Designing a minibinder for the loops of a DUF1540 protein

A surface made mostly of loops poses an awkward chemical problem. Its exposed backbone and polar side chains are comfortable in water, and a binder has to make up for the hydrogen bonds they lose on being covered. The site here, on a DUF1540 domain-containing protein from Roseburia, was such a surface, with several glutamates and a methionine among many small residues.

The target sequence: MTELKCSVRSCSFQKDDCCCRGNITVEGAHANRNSETSCGSFEEKKNCGCANSTGKPPKMSDVTCEAVNCKFNEGRKCHAKDIQVAGTNACTCMETECASFCCS

The starting design, a 94-residue minibinder: NHLAYENAAALFDHMMEVAGGRLSPRERRTIEKILRFFAAGEATREVVEALPKVAKRHFSKSQIRRFVEFAESQPRRSDALNRILSLLREAANQ

Folding the sequences together gives this model.
């Protein structure tokens, strides 16, 4: 479990700088820097309401991570204390990234 | 594989030559990222949907046709390039 912050306000699941999903997948198995990663769980906000019916998104999330070159990746899970997902005005997942990616 | 990355790099360079001057650095990185996900075999449904969306947002139909013609002119085409080509053809016709 990792503290997940998300600034992607165009995502249906973003609320209060957090994610309503409780689990996400970070993609970019061949990434060597943060801009080469992607939040594969991103969905563009259109006709969708927030998925969290109880109001507050979870502070801790289960982060699956395909970016095997990241120092925090162990067994395709993120072991960082906290991470930041970013992507101002993203319209696709390809415009998002894990800003905390650190190449080992 | 090596061919897929060569194909993706060549197409990206051509796209930037044709229209890259109108794109922000972030927009250029997004296009490059999409092509590299195809080359890496990581083009899931979301990536496949992103390519025509991003292409139609940033390029005219005539520019997309030029990208198609460039891809068709490659002496060797990876499976990744063929997938990209198919999606660009559809985008140029919509």
């Amino acid at each position: 479990m990792t503290e997940l912050k998300c600034s992607v306000r165009s995502c249906s699941f973003q609320k209060d700088d957090c994610c309503c999903r409780g689990n996400i997948t970070v993609e970019g198995a061949h990434a060597n820097r943060n801009s080469e990663t992607s939040c594969g769980s991103f969905e563009e906000k259109k006709n969708c309401g927030c998925a969290n019916s109880t109001g507050k998104p979870p502070k801790m999330s289960d982060v699956t991570c395909e970016a095997v070159n990241c120092k925090f990746n162990e067994g395709r899970k993120c072991h960082a204390k906290d991470i930041q997902v970013a992507g101002t005005n993203a319209c696709t997942c390809m415009e998002t990234e894990c800003a905390s990616f650190c190449c080992s | 594989n090596h061919l897929a990355y060569e194909n993706a790099a060549a197409l990206f360079d051509h796209m930037m030559e044709v229209a890259g001057g109108r794109l922000s650095p972030r927009e250029r990185r997004t296009i490059e990222k999409i092509l590299r996900f195809f080359a890496a075999g990581e083009a899931t449904r979301e990536v496949v949907e992103a390519l025509p969306k991003v292409a139609k947002r940033h390029f005219s139909k005539s520019q997309i046709r030029r990208f198609v013609e460039f891809a068709e002119s490659q002496p060797r085409r990876s499976d990744a390039l063929n997938r990209i080509l198919s999606l660009l053809r559809e985008a140029a016709n919509q």

All structures and effects on binding here are a prediction model's presumably reasonable guesses, and none was measured.

At the start, the binder's T30, I34 and F37 in helix 2 and V47 in helix 3 gathered around target M94. Binder R26, K33 and E42 hydrogen-bonded to the target's backbone, while K53 and R57 formed salt bridges with its glutamates. Each step altered the best design so far, called the working design, and was compared with it.

The first step, Y5S, left predicted affinity about the same. The tyrosine in binder helix 1 had only grazed target H30, and serine made no lasting contact. Elsewhere, binder R36 paired with target E36 and binder F37 settled against H30, with no net benefit. The tyrosine ring apparently contributed little.

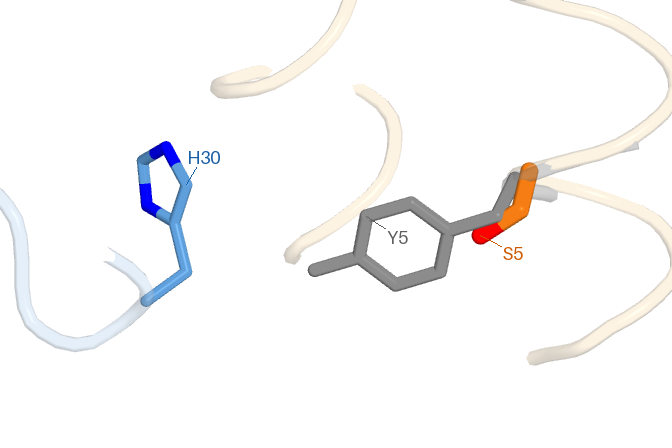
Y5S beside target H30, with the old side chain in gray, the new one in orange and the target in blue. Here and below, any dashes link polar atoms that lie close in one sampled model; the discussion ignores those that don't recur across predictions.

With R29Q/K53L, predicted affinity was again essentially unchanged. Position 29 in helix 2 brushed target S35 as either residue. In helix 3, leucine gave up the lysine's salt bridge to target E44, its hydrogen bond to the C91 backbone and its packing against T92. Those contacts seemed dispensable, at least alongside R29Q, perhaps because they barely repaid the cost of displacing water.

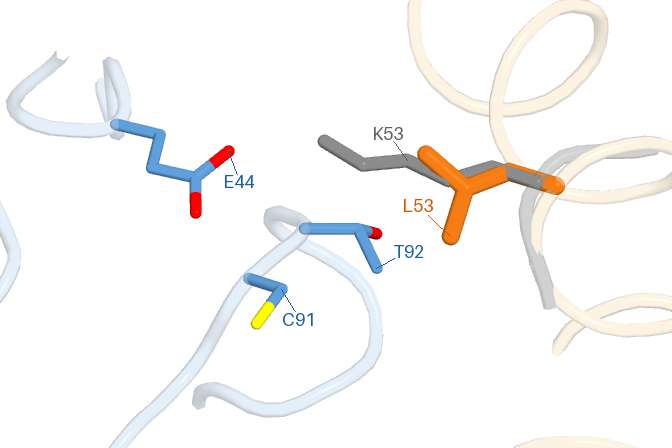
K53L with target E44, C91 and T92.

E42K lowered predicted affinity. From the loop between helices 2 and 3, the glutamate had rested against target A29 and hydrogen-bonded to its backbone. Lysine kept only the packing, and a new contact between binder F37 and target H30 did not compensate. A carboxylate can accept a hydrogen bond from a backbone NH and a lysine side chain cannot, which probably explained the loss.

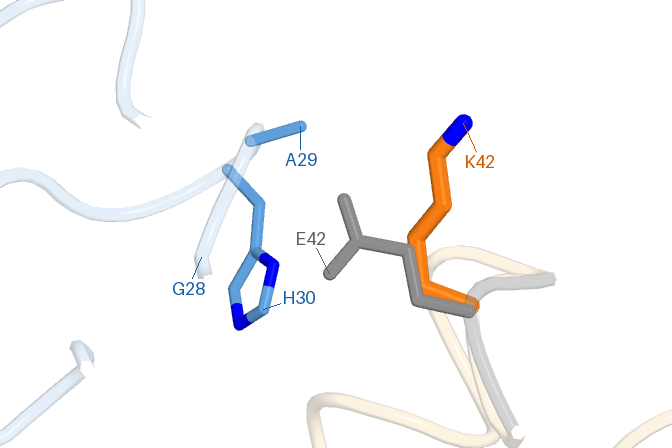
E42K with target G28, A29 and H30.

K33Y/R57H made the design far less likely to bind, by the model, which could no longer place it on the target with confidence. K33 in helix 2 had hydrogen-bonded to the backbone of target S35, T37, M94 and T96, and R57 in helix 3 had paired with target E95. Tyrosine seems a poor substitute for a compact ammonium group among carbonyl oxygens, but either substitution could have done the damage.

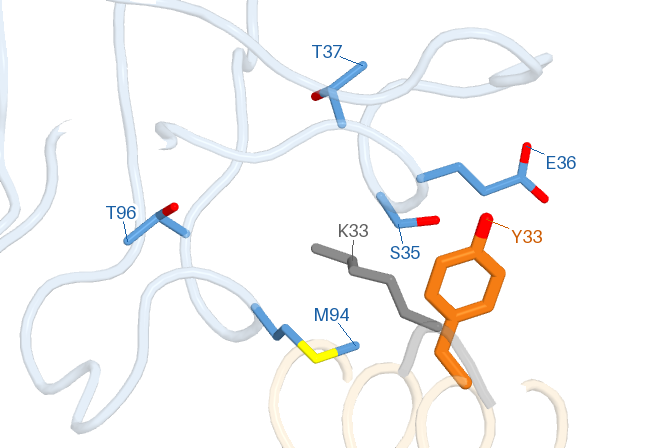
K33Y with target S35, E36, T37, M94 and T96.

Next came Y5N/I34W, and predicted affinity decreased sharply. No reliable arrangement of the complex emerged. Since the tyrosine's faint contact with target H30 had already been given up harmlessly, suspicion fell on position 34. Isoleucine there had packed against target M94, and tryptophan may have been too bulky for the space, although it was not tested alone.

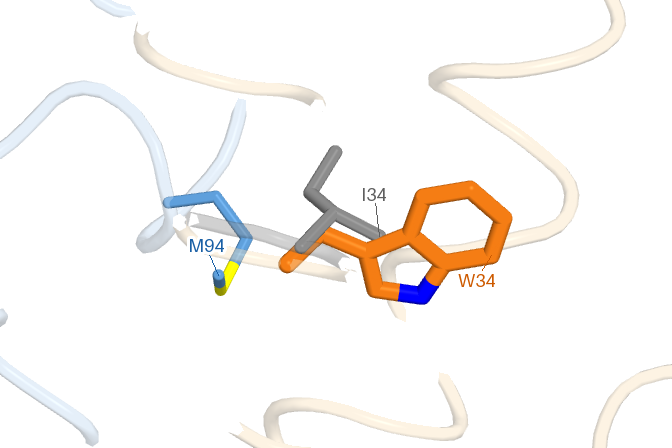
I34W with target M94.

A50S increased predicted affinity and entered the working design. Both alanine and serine at this helix 3 position lay against target T92, and binder R57 gained packing against target C91. A small hydroxyl group may suit the polar neighbourhood of a threonine, but no new hydrogen bond appeared, so the contacts explained the gain only in part.

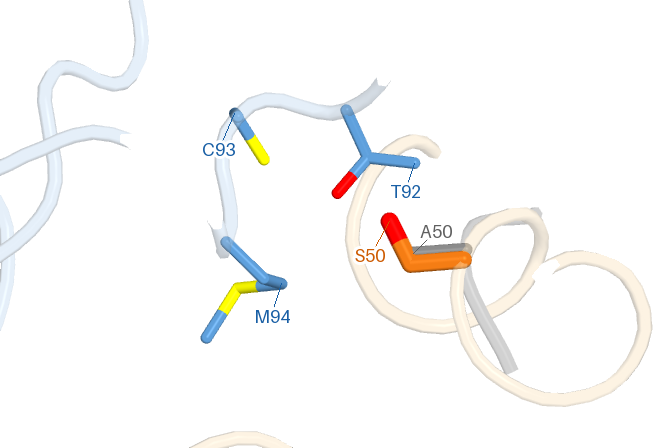
A50S with target T92, C93 and M94.

After R57M, predicted affinity was lower. The arginine had leaned on target C91 and formed a salt bridge with E95, whereas methionine held on to neither. A long, flexible side chain was apparently not enough without the positive charge at its tip.

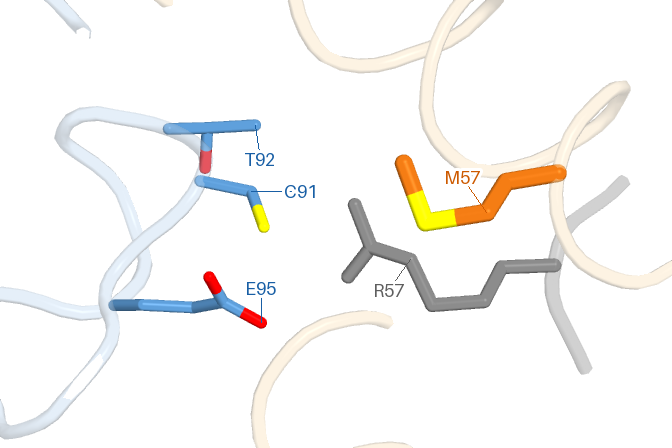
R57M with target C91, T92 and E95.

E42M brought a large decrease in predicted affinity. Methionine still touched target A29, but lost the hydrogen bonds that the glutamate in this working design made to the A29 backbone and to H30. Binder E46 also ended up near target E27, putting like charges together. As with lysine, packing alone seemed unable to replace the carboxylate's hydrogen bonding.

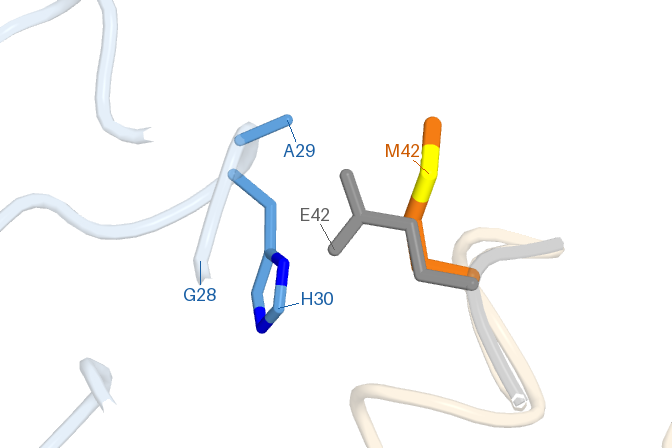
E42M with target G28, A29 and H30.

E27Q/A40G made the design more likely to bind, by the model, and both substitutions were carried forward. Binder position 27 in helix 2 had no persistent target contact before or after. At the end of that helix, glycine touched target H30 more lightly than alanine had. Nearby, binder E42 traded its hydrogen bond to H30 for packing and a backbone hydrogen bond at target G28. Removing a methyl group may have let the loop settle differently, or removing a negative charge may have helped near an acidic target; this step could not separate the two.

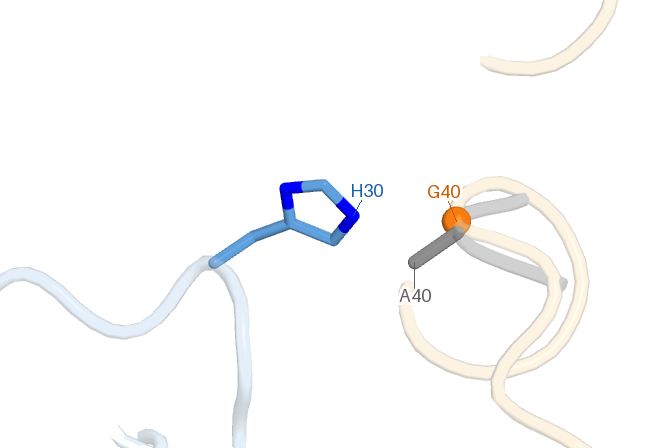
A40G with target H30.

R26E decreased predicted affinity. The arginine in helix 2 had hydrogen-bonded to the backbone of target T88 and E95, and glutamate found no stable partner. That fitted the chemistry, since a carboxylate has no hydrogen to donate to backbone carbonyls and could also be repelled by E95.

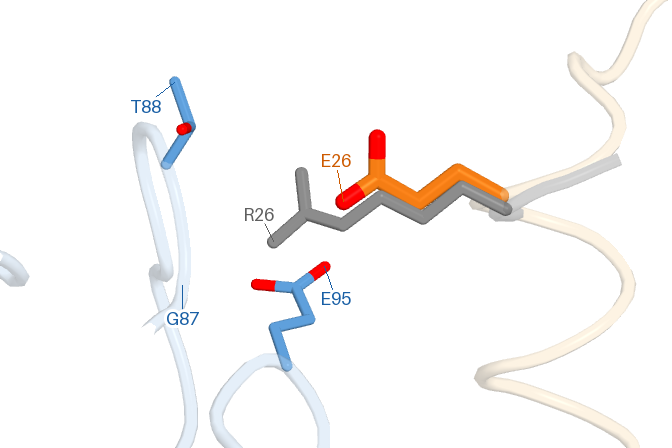
R26E with target G87, T88 and E95.

S50A, a return to the original residue, lowered predicted affinity, so serine stayed. Either side chain packed against target T92, leaving no clear explanation in the contacts. Still, the preference for serine had now appeared in both directions and in two different backgrounds.

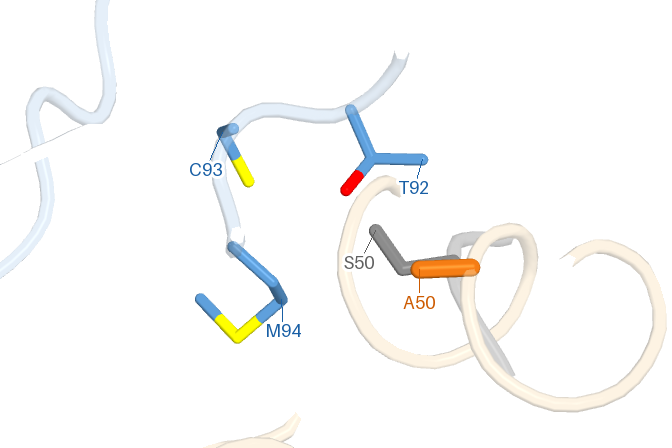
S50A with target T92, C93 and M94.

With R26D/F37H, predicted affinity was far lower, and the binder's position became uncertain. The pair removed both the arginine that bonded to the backbone of target T88 and E95 and the helix 2 phenylalanine that lay across target E27, G28 and M94. Histidine, being smaller and more polar, may have covered that patch poorly, but its share of the loss was unknown.

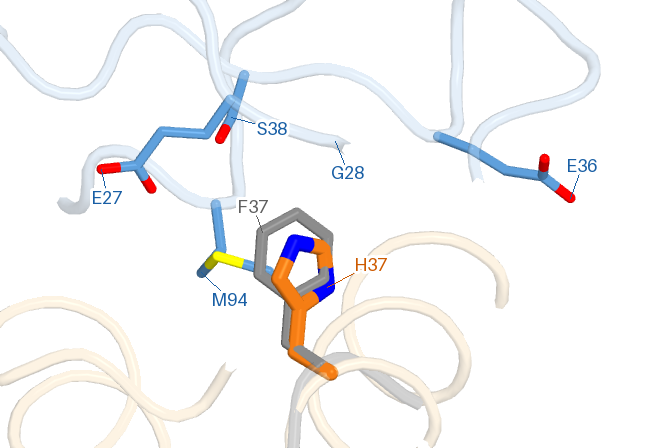
F37H with target E27, G28, E36, S38 and M94.

R26E/R76G also left the design much less likely to bind, by the model, with no dependable complex to inspect. R26E alone had already cost the bonds to target T88 and E95, but this decrease was larger. Binder R76 sat in a loop without a regular target contact, so the contacts did not account for the difference. Glycine might have loosened the binder's own fold.

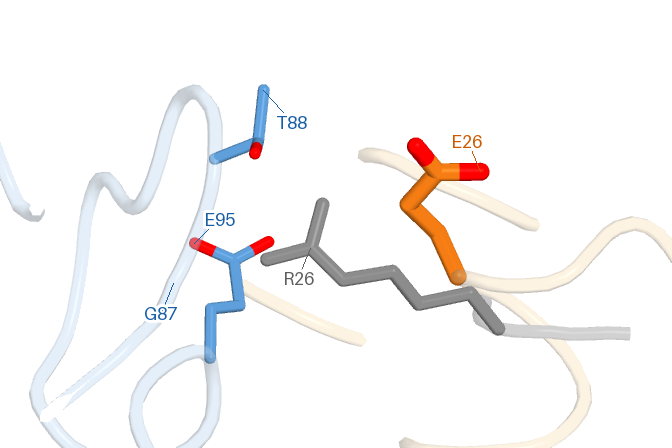
R26E with target G87, T88 and E95.

E42S decreased predicted affinity steeply. Glutamate had packed against target G28 and A29 and hydrogen-bonded to the backbone of both, while serine hardly reached A29. Serine can form hydrogen bonds too, so the position seemed to need glutamate's length or its carboxylate, beyond simple polarity.

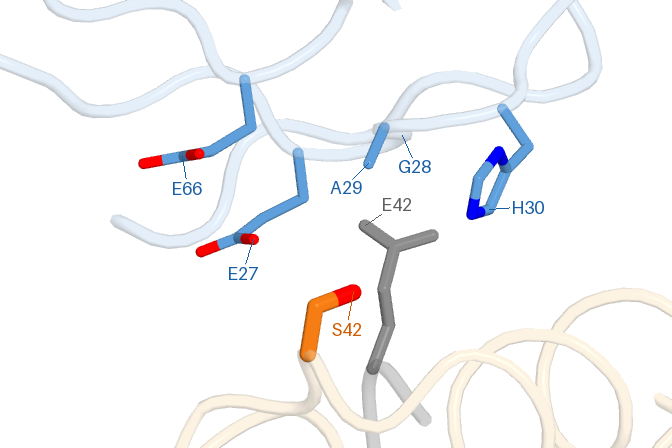
E42S with target E27, G28, A29, H30 and E66.

Following K33Q, predicted affinity was much lower, and the model found no convincing way to seat the binder. This time the change at position 33 stood alone. Lysine had laid its chain along target E36 and M94 and bonded to the backbone of S35, T37, M94 and T96. A shorter, neutral amide presumably could not satisfy that cluster of carbonyls as a charged amine did.

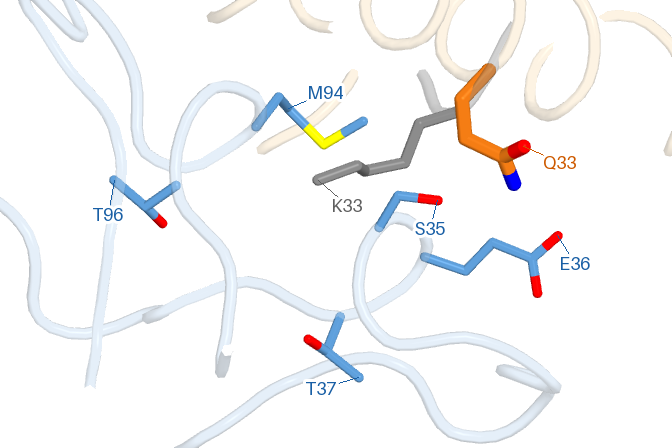
K33Q with target S35, E36, T37, M94 and T96.

E17R/E46K raised predicted affinity and became the working design. Position 17 in helix 1 made no sustained target contact in either form. In helix 3, E46 had only skimmed target C93, whereas lysine hydrogen-bonded to the backbone of target G40 and F42 and formed a salt bridge with target E43. These contacts offered a plausible explanation, though both substitutions made the binder more positive and neither was tested separately.

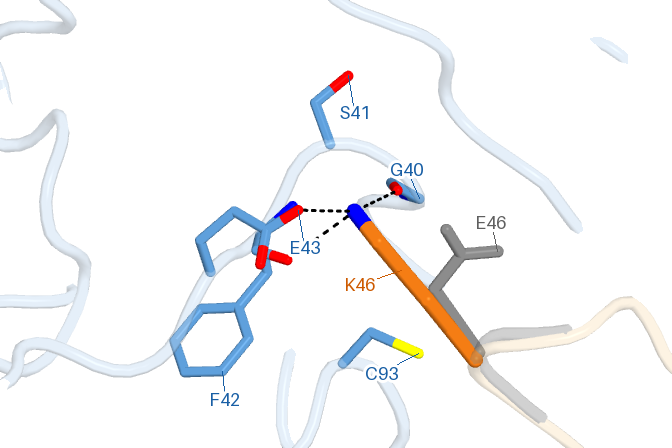
E46K with target G40, S41, F42, E43 and C93.

E42R/T44D made the design far less likely to bind, by the model. Arginine lost the glutamate's backbone bonds to target G28 and A29 and made only glancing contact with A29 and H30. In the same binder loop, a threonine that had lightly touched target E27 became an aspartate, setting a negative charge beside it. Binder F37 also lost its packing against target G28 and S38. Missing hydrogen bonds and repulsion may both have contributed.

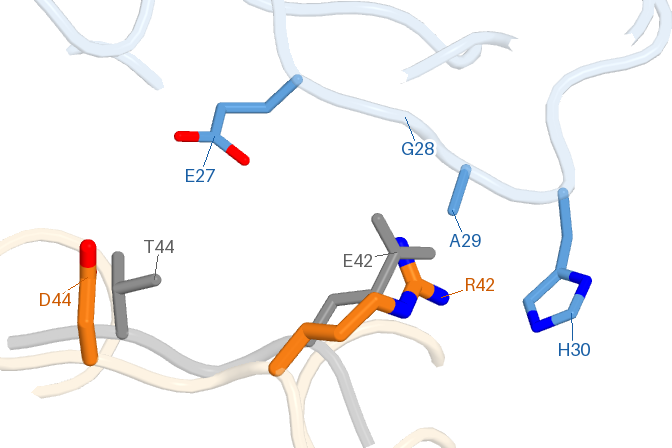
E42R/T44D with target E27, G28, A29 and H30.

K33N greatly decreased predicted affinity. Asparagine kept a hydrogen bond to the backbone of target S35, but lost those to T37, M94 and T96, along with the packing against E36 and M94. As with glutamine, an amide appeared to lack the reach and charge needed to join these two stretches of the target.

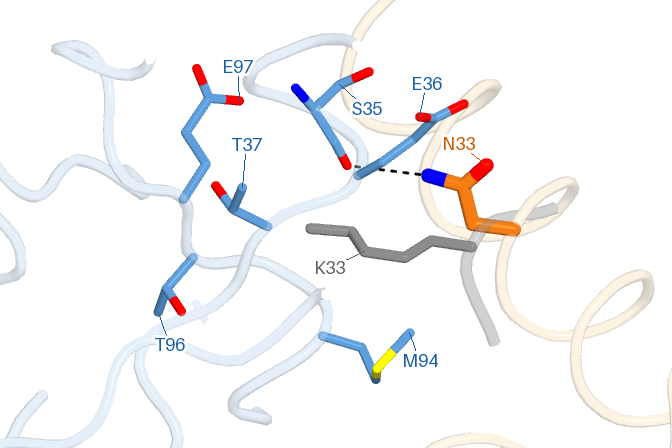
K33N with target S35, E36, T37, M94, T96 and E97.

With Y5L/R57E, predicted affinity was lower. Leucine dropped the tyrosine's marginal contact with target H30, and glutamate lost the arginine's packing against target C91 and its salt bridge to E95. The earlier single substitutions at these positions made R57E the likelier cause.

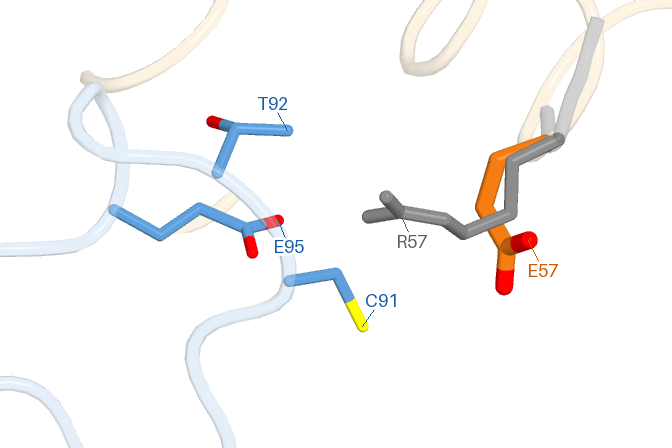
R57E with target C91, T92 and E95.

The best design overall carried E17R/E27Q/A40G/E46K/A50S. Its predicted affinity was far higher than that of the starting design, and its interface was modelled with confidence. In that complex, the backbone of binder G40 hydrogen-bonded to target H30, and binder S50 touched target M94 as well as T92.

The final sequence: NHLAYENAAALFDHMMRVAGGRLSPRQRRTIEKILRFFAGGEATRKVVESLPKVAKRHFSKSQIRRFVEFAESQPRRSDALNRILSLLREAANQ

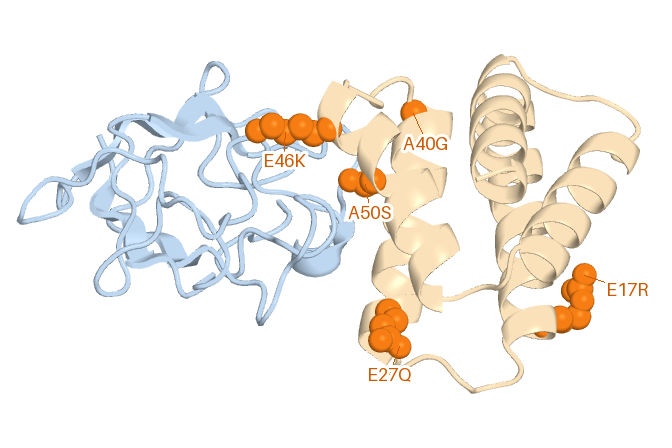
The whole final complex, with the target in pale blue, the binder in pale orange and the side chains that differ from the start as orange spheres.

Taken together, the predictions favored a binder that surrounded the target's M94 and supplied hydrogen-bond partners for the loop backbone around it. The strongest preferences were for lysine at binder position 33, donating to backbone carbonyls, and glutamate at 42, accepting from the backbone of target G28 and A29. Arginine was favored at 26, for the backbone of target T88 and E95, and at 57, for the charge of E95. Binder T30, I34, F37 and V47 provided the packing around M94, although none was varied alone.

At the edges, the predictions favored serine at binder position 50 and, on the evidence of paired substitutions, glycine at 40 with glutamine at 27, and lysine at 46 with arginine at 17. Binder positions 5, 29 and 53 appeared more tolerant. The predictions argued against neutral amides at 33, acids at 26, and giving up E42 or R57, and more tentatively against a bulky ring at 34, a polar one at 37 or an acid at 44. Although the site was acidic, positive charge was no general recipe: at position 42, facing the target's backbone, glutamate gave higher predicted affinity than every replacement tried.